User: A methionine on a strand of my target, a DUF1652 domain-containing protein from Pseudomonas, has several nanobody side chains gathered around it. I want to understand that interface.

The target is MKDYALSDLEIQNLLERALLPDVCMCLCKGDALTVTLIRQNDPGTSVSLGNISMQSLQSSRSIAYLVGELRYLLSVGEKASQRSTERRFGRL

The starting nanobody is QVQLQESGGGLVQAGGSLRLSCVASGRISNSDVVVWFRQAPGKERKFVAAITDTRIRYAESVKGRFTISRDNAKNTVHLQMNSLKPEDTAVYYCHSIRPETFTNYWGKGTQVTVSS

The predicted pose of the binder on its target:
């Protein structure tokens, strides 16, 4: 078995593939990852998670958890109305 | 407040090229995601291409023909469209997503018409 040490690029590619057909855009600055997920046929539906540690994404389990979280947040944003884009509270 | 304006659309023969521009009136953050979408008559909007500071993605239908690029000094994103086909006929929209504020910005669209 190969070890599970993943490069930044490998982690980004795994996330992008796992979230198809929706569009997953990664921004990596050092160890800090920001992920934006966009519904591929509804550009007004999107979700972002920031301040994700790339070091925390060194296992298939941690990546799968993030994928599930992004999918959930996208589904909630679709139902919770994108009309509330003025929301400014960052308590998550 | 960021406002987006698309330009560069028009009528072109199949096989031709067009270069679209999306100009922001405010500062585009390094963390912003800029996306091109298109909507053909009677169809839903479809993803075309997206760019961040560190990643570029394309729809399979345009890969190899379209190139997205970013000019941070001018707060502009470009979409170079080569080898255009009648199927590329659509209104093209520029969309900006700012992750830190959970805000989305839209342009008004620019028409691209590709004649056979």
């Amino acid at each position: 078995m190969k070890d599970y040490a993943l490069s930044d690029l490998e982690i980004q590619n795994l996330l992008e593939r796992a979230l198809l057909p929706d569009v997953c855009m990664c921004l990596c600055k050092g160890d800090a990852l920001t992920v934006t997920l966009i519904r591929q046929n509804d550009p007004g539906t999107s979700v972002s998670l920031g301040n994700i540690s790339m070091q925390s994404l060194q296992s298939s389990r941690s990546i799968a958890y993030l994928v599930g979280e992004l999918r959930y947040l996208l589904s909630v944003g679709e139902k919770a109305s994108q009309r509330s884009t003025e929301r400014r509270f960052g308590r998550l | 407040q960021v406002q987006l304006q698309e330009s560069g659309g028009g009528l072109v023969q199949a096989g031709g090229s067009l270069r679209l521009s999306c100009v922001a009136s405010g500062r585009i953050s390094n963390s912003d995601v800029v996306v091109w979408f298109r909507q053909a008559p009677g169809k839903e909007r479809k993803f075309v291409a997206a760019i961040t500071d560190t990643r570029i993605r394309y729809a399979e239908s345009v890969k190899g023909r379209f190139t997205i690029s970013r000019d941070n000094a001018k707060n502009t994103v470009h979409l170079q469209m080569n080898s255009l086909k009648p199927e590329d006929t659509a209104v093209y929209y520029c969309h900006s997503i700012r992750p830190e504020t959970f805000t989305n910005y839209w342009g008004k669209g620019t028409q691209v018409t590709v004649s056979s």

Model: That is target Met25, numbering each chain sequentially rather than by an antibody scheme. The site spans strands, loops and a neighbouring helix. All structures and binding effects here are computed, not measured. Each trial is compared with the best design so far, called the reference.

User: What does Asn104Tyr do? Binder Asn104, in CDR3, only grazes target Gly44, Ser46 and Gln82.

Model: Predicted affinity is essentially unchanged, so the reference stays. Tyrosine rests against Gly44 and hydrogen-bonds to its backbone, but binder His95 loses its bond to the target's Pro43 backbone. The two may cancel.

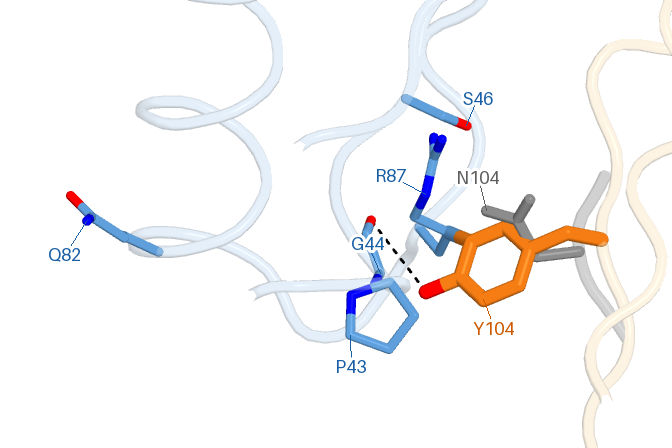
Asn104Tyr near target Gly44, Ser46 and Gln82, with the old side chain gray, the new one orange and target residues blue. In every panel, a dashed line is a polar contact in that particular model; the text goes by what most predictions agree on, which may be fewer bonds.

User: And Phe102Tyr? This CDR3 ring lies against target Arg87.

Model: It is predicted to be tolerated, without displacing the reference. Tyrosine finds no lasting contact, and the His95 bond again disappears, suggesting that neither original interaction contributes much.

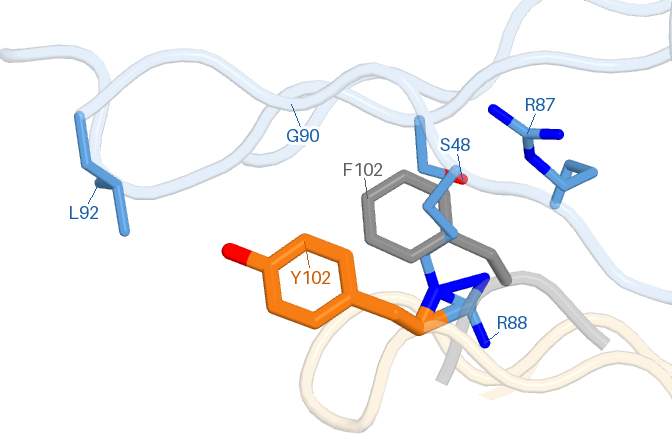
Phe102Tyr with target Ser48, Arg87 and Arg88.

User: Binder Thr103, next door, has no consistent target contact. What about Thr103Leu?

Model: The modelled interaction holds steady, and threonine stays. Leucine does not engage the target either, so its extra hydrophobic surface probably has nothing to bury against.

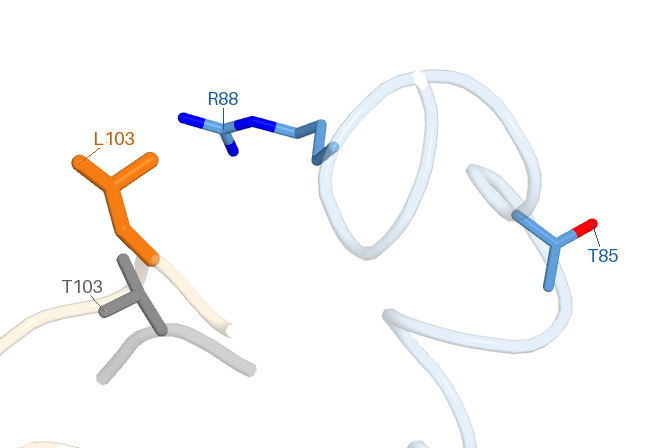
Thr103Leu with target Thr85 and Arg88.

User: How about Ser31Phe + Val35Arg + Ile51Thr + Arg57Gln? The first three lightly brush target Leu27, Ile38 and Met25, respectively. CDR2's Arg57 lies against Met25 and Glu16, forms a salt bridge with Glu16 and hydrogen-bonds to the Cys24 backbone.

Model: The set brings a large predicted loss and is dropped. No reliable binding pose emerges. Removing the well-connected arginine is a plausible cause, but so is forcing a charge into position 35, and their effects cannot be separated.

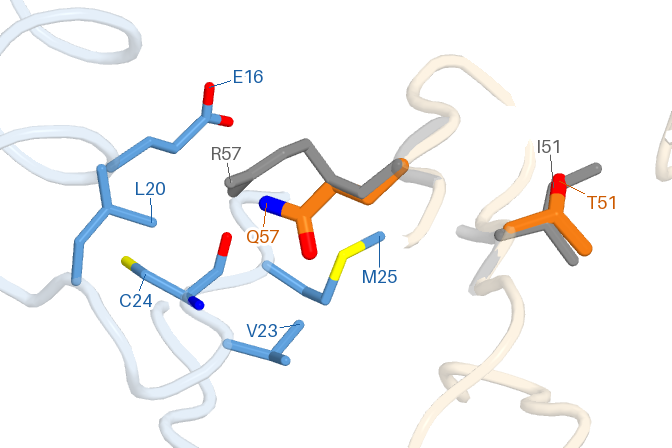
Arg57Gln and Ile51Thr, laid onto the earlier pose, with target Glu16, Cys24 and Met25.

User: What of Asn30Phe + Arg57Ile + Ile97Leu + Asn104Met? Besides the residues we have met, CDR1's Asn30 has no regular partner, and CDR3's Ile97 sits against target Thr36 and Ile38.

Model: Together they are predicted to impair binding severely, so none is kept. The complex is too uncertain to read contacts from. Isoleucine cannot reproduce arginine's polar bonds, which may matter, though it is not tested alone.

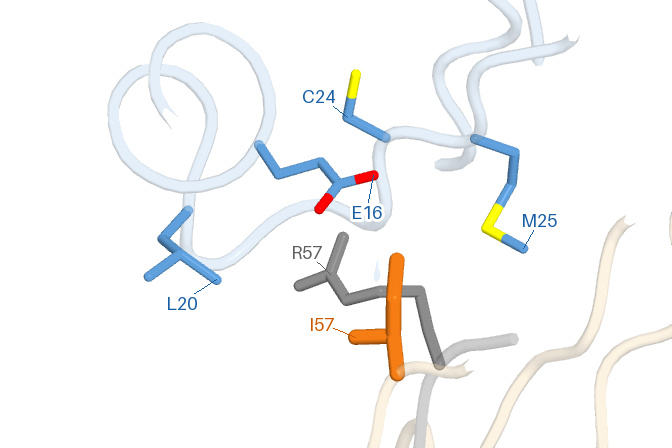
Arg57Ile with target Glu16, Cys24 and Met25.

User: Does Asn104Leu alter anything at that lightly touching CDR3 position?

Model: There is no appreciable predicted gain or loss, and the reference stands. Leucine makes no persistent contact. With asparagine, tyrosine and leucine faring alike, position 104 looks peripheral.

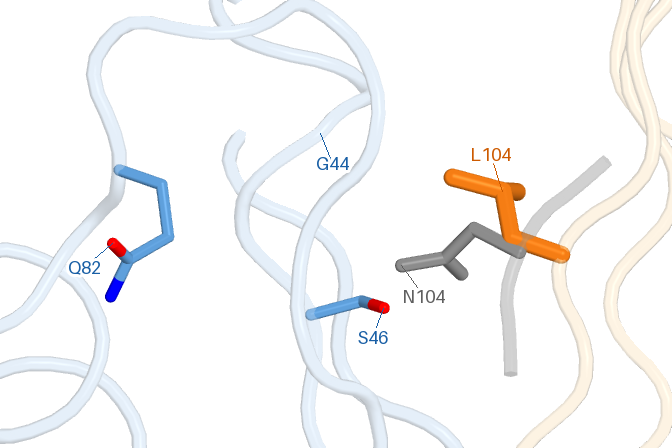
Asn104Leu with target Gly44, Ser46 and Gln82.

User: Consider Asn30Thr + Thr52Ile + Thr54Pro + Arg57Leu. In CDR2, Thr52 touches target Met25 and hydrogen-bonds to the Cys26 backbone, while Thr54 skims Cys26, Leu27 and Cys28.

Model: Predicted affinity is far lower, and the set is discarded. No dependable pose forms. Leucine gives up the polar bonds at 57 and proline may distort the loop, but no single substitution can be blamed.

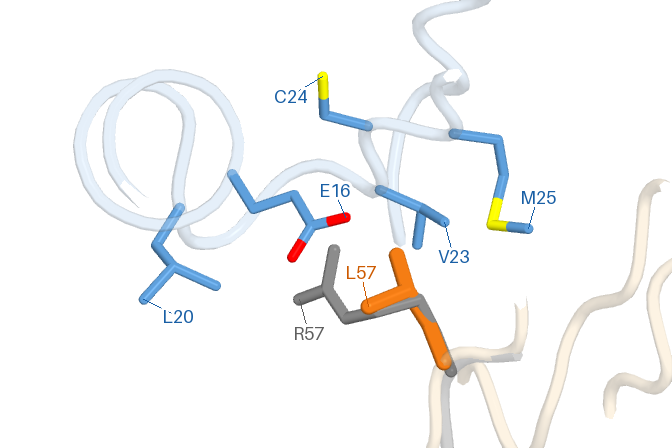
Arg57Leu with target Glu16, Cys24 and Met25.

User: What happens with Arg55Trp? This CDR2 arginine reaches the target helix, hydrogen-bonding to Asn13 and pairing with Glu16.

Model: It is predicted to be highly damaging, so arginine stays. The model cannot place the nanobody with confidence. A rigid, uncharged indole probably cannot replace a flexible, positive side chain between these polar partners.

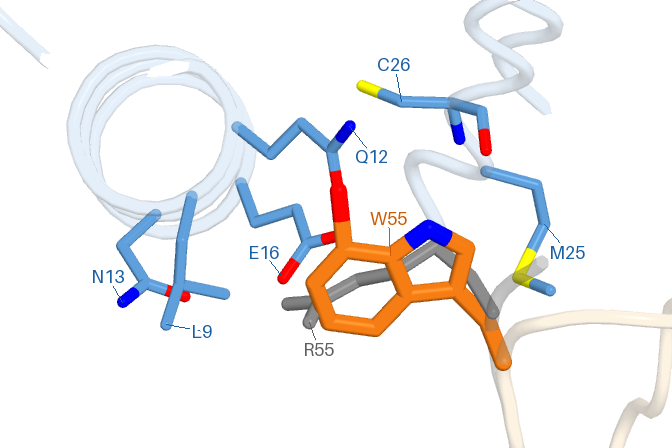
Arg55Trp with target Gln12, Asn13 and Glu16.

User: And Ile97Leu by itself, against target Thr36 and Ile38?

Model: Predicted binding is about level, leaving the reference in place. Leucine only brushes Thr36, Ile38 and Ser46, while binder Arg55 gains contact with Met25. Close packing at 97 seems dispensable, and this substitution alone does not explain the loss in the set containing it.

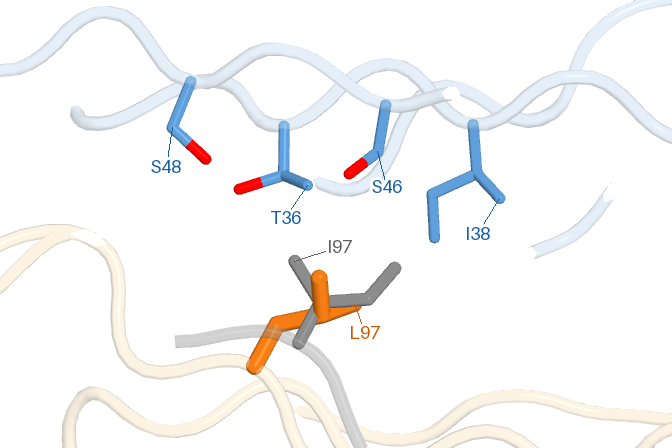
Ile97Leu with target Thr36, Ile38 and Ser46.

User: What about Thr52Val, at the threonine touching target Met25 and bonding to the Cys26 backbone?

Model: This is predicted to improve binding and becomes the reference. Valine gives up the hydrogen bond but contacts both Met25 and Leu27. Binder Asp53 also settles against Leu27, and Ser31 bonds to target Lys29. Swapping a hydroxyl for a methyl keeps the shape and probably suits this hydrophobic patch better.

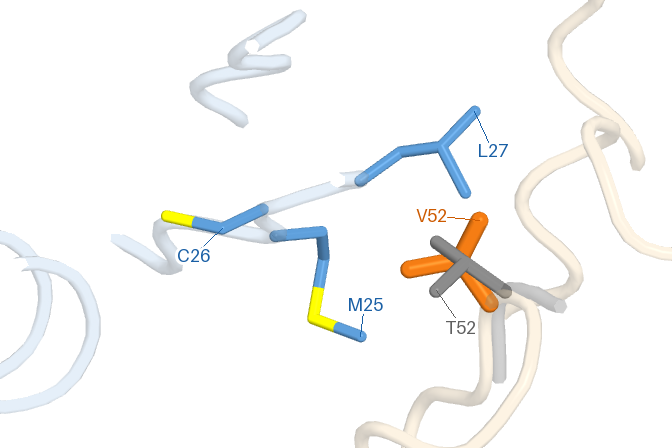
Thr52Val with target Met25, Cys26 and Leu27.

User: With CDR1's Ser31 now hydrogen-bonded to target Lys29, what does Ser31His do?

Model: The modelled interaction is about as strong as before, so serine remains. Histidine lies against Leu27 and Lys29, apparently an even trade of hydrogen bonding for packing.

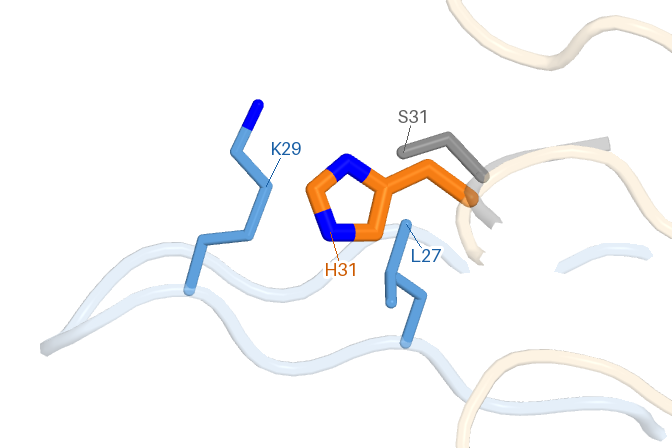
Ser31His with target Leu27 and Lys29.

User: How does Ser31Tyr + Val33Leu + Arg57Tyr + Phe102Asn fare? In this reference, Ser31 bonds to target Lys29, CDR1's Val33 touches Met25 and Thr36, and Phe102 rests on Ser48. Arg57 contacts Glu16 and Met25 and bonds to the Cys24 backbone.

Model: The combination yields a predicted gain and is carried forward as the reference. Tyr31 lies against Leu27 and Lys29, and Leu33 keeps valine's partners. Tyr57 packs against Glu16 and Met25 while hydrogen-bonding to Glu16 and the Cys26 backbone. Asn102 touches Phe89 and bonds to Ser46 and the backbone of Arg87, Arg88 and Phe89, work that an amide can do and a phenyl ring cannot.

Elsewhere, binder Ala50 and Val52 leave Met25. Framework Arg45 trades target Pro43 for a backbone bond with Asp42, and binder Glu44 approaches that like-charged aspartate. The added hydrogen bonds may help, but this trial cannot apportion credit.

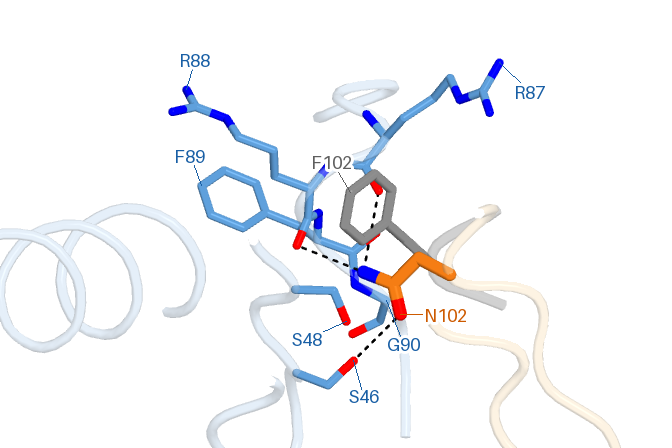
Phe102Asn with target Ser46, Arg87, Arg88 and Phe89.

User: What follows from Tyr57Met, given the tyrosine's packing and its bonds to target Glu16 and Cys26?

Model: The modelled interaction gets much weaker, and tyrosine is retained. Methionine still touches Glu16 and Met25 but makes neither hydrogen bond, and framework Phe37 loses target Ile38. Flexible hydrophobic contact alone appears insufficient.

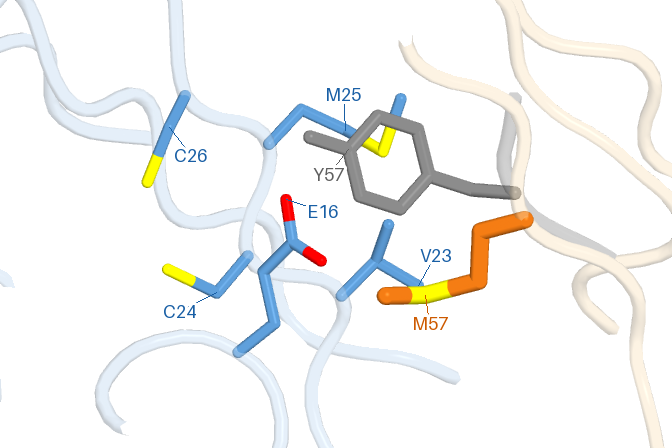
Tyr57Met with target Glu16, Met25 and Cys26.

User: And Tyr57Arg, returning the original residue to those same partners?

Model: Predicted affinity is much lower, so the reference holds. Arginine contacts Met25 and forms a salt bridge with Glu16, but lacks the Cys26 backbone bond, and the binder's Arg45 bond to Asp42 goes too. This isolates tyrosine's value in the current design: its ring and hydroxyl seem to fit better than a positive charge.

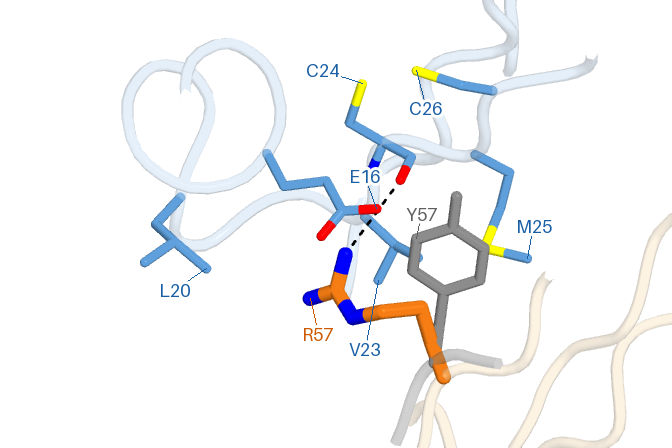
Tyr57Arg with target Glu16, Met25 and Cys26.

User: What about Arg55Leu? The arginine now touches target Gln12 as well as bonding to Asn13 and Glu16.

Model: Leucine is predicted to impair binding greatly and is not kept. As with tryptophan, no credible pose results. Both remove the charge, which suggests that the salt bridge and nearby hydrogen bonding anchor the nanobody to the helix.

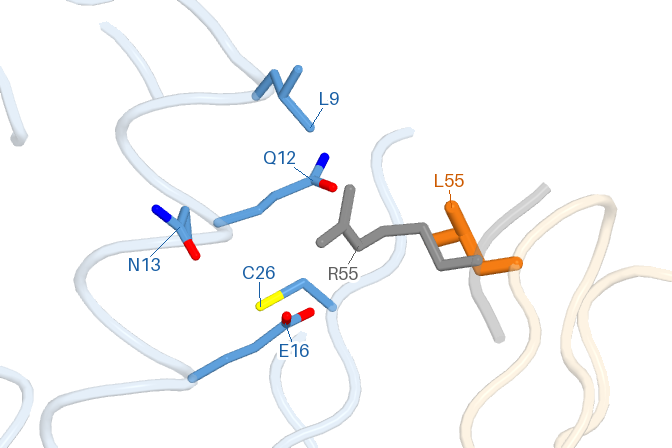
Arg55Leu with target Gln12, Asn13 and Glu16.

User: Take Leu33Ala + Tyr57Phe + Glu100Tyr + Asn102His. Leu33 covers target Met25 and Thr36, and CDR3's Glu100 forms a salt bridge with Lys29. Tyr57 bonds to Glu16 and Cys26, and Asn102 to Ser46 and the Arg87 to Phe89 backbone.

Model: The predicted loss is large, and the reference is unchanged. The pose shifts, with Ala33 touching only Thr36, Phe57 only Met25 and His102 only Val47. Tyr100 contacts Gly50 and Arg88 and bonds to the backbone at Ser48 and Gly50. These additions apparently cannot offset the polar interactions removed, though individual effects are unresolved.

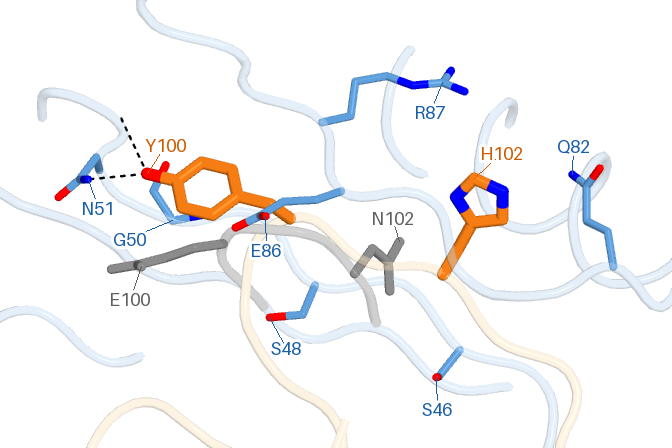
Asn102His and Glu100Tyr, with the old binder laid onto the new pose, near target Ser46, Ser48 and Gly50.

User: What does Tyr31Trp do, where the ring lies against target Leu27 and Lys29?

Model: It is predicted to be very damaging, so tyrosine stays. No trustworthy pose remains to show why. Since serine, histidine and tyrosine are each accommodated in some design, the indole may simply be too bulky.

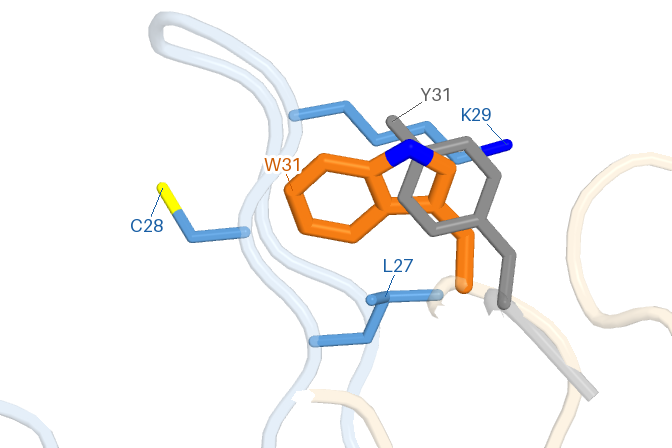
Tyr31Trp with target Leu27, Cys28 and Lys29.

User: And Glu100Arg, at the glutamate paired with target Lys29?

Model: The modelled interaction gets far weaker, and glutamate is kept. Arginine places a positive charge beside Lys29, and binder Asn102 loses its bond to Ser46. Turning attraction into repulsion is the likely cause.

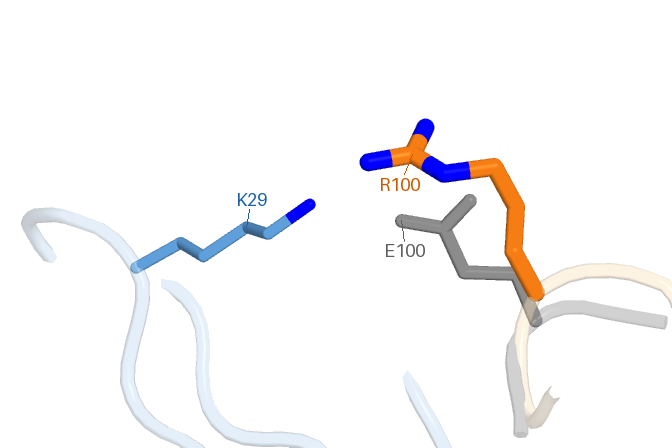
Glu100Arg with target Lys29.

User: Which design comes out best overall, and what does this target want?

Model: The best carries Ser31Tyr + Val33Leu + Thr52Val + Arg57Tyr + Phe102Asn. Its predicted affinity is far higher than the starting nanobody's, and its interface is confidently modelled.

Its sequence is QVQLQESGGGLVQAGGSLRLSCVASGRISNYDLVVWFRQAPGKERKFVAAIVDTRIYYAESVKGRFTISRDNAKNTVHLQMNSLKPEDTAVYYCHSIRPETNTNYWGKGTQVTVSS

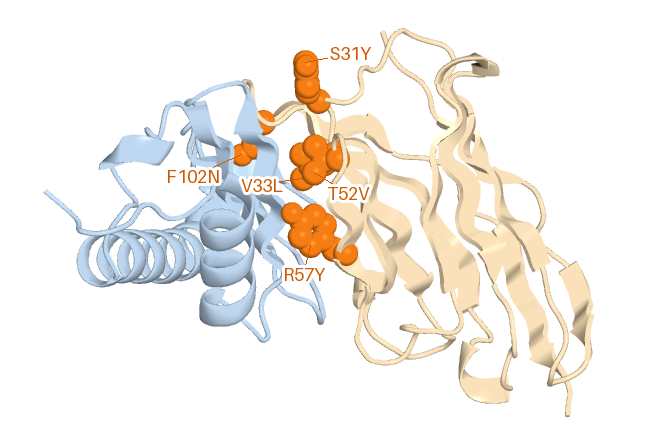
The final complex, with the target pale blue, the binder pale orange and side chains that differ from the start as orange spheres.

The predictions favor hydrophobic cover over target Met25 and Leu27, bordered by matched polar groups. The clearest preferences on the binder are Arg55 for target Asn13 and Glu16, Tyr57 for Glu16, Met25 and the Cys26 backbone, a negative Glu100 for Lys29, and a small nonpolar Val52 beside Leu27. Tyr31, Leu33 and the hydrogen-bonding Asn102 fit well, although their separate benefits are unproven. Framework Phe37 and Phe47 add packing around target Ile38 and Val23, but are untested.

The predictions argue against hydrophobic replacements at 55, methionine or a return to arginine at 57, tryptophan at 31 and positive charge at 100. The substitutions tried singly at 97, 103 and 104 make little predicted difference.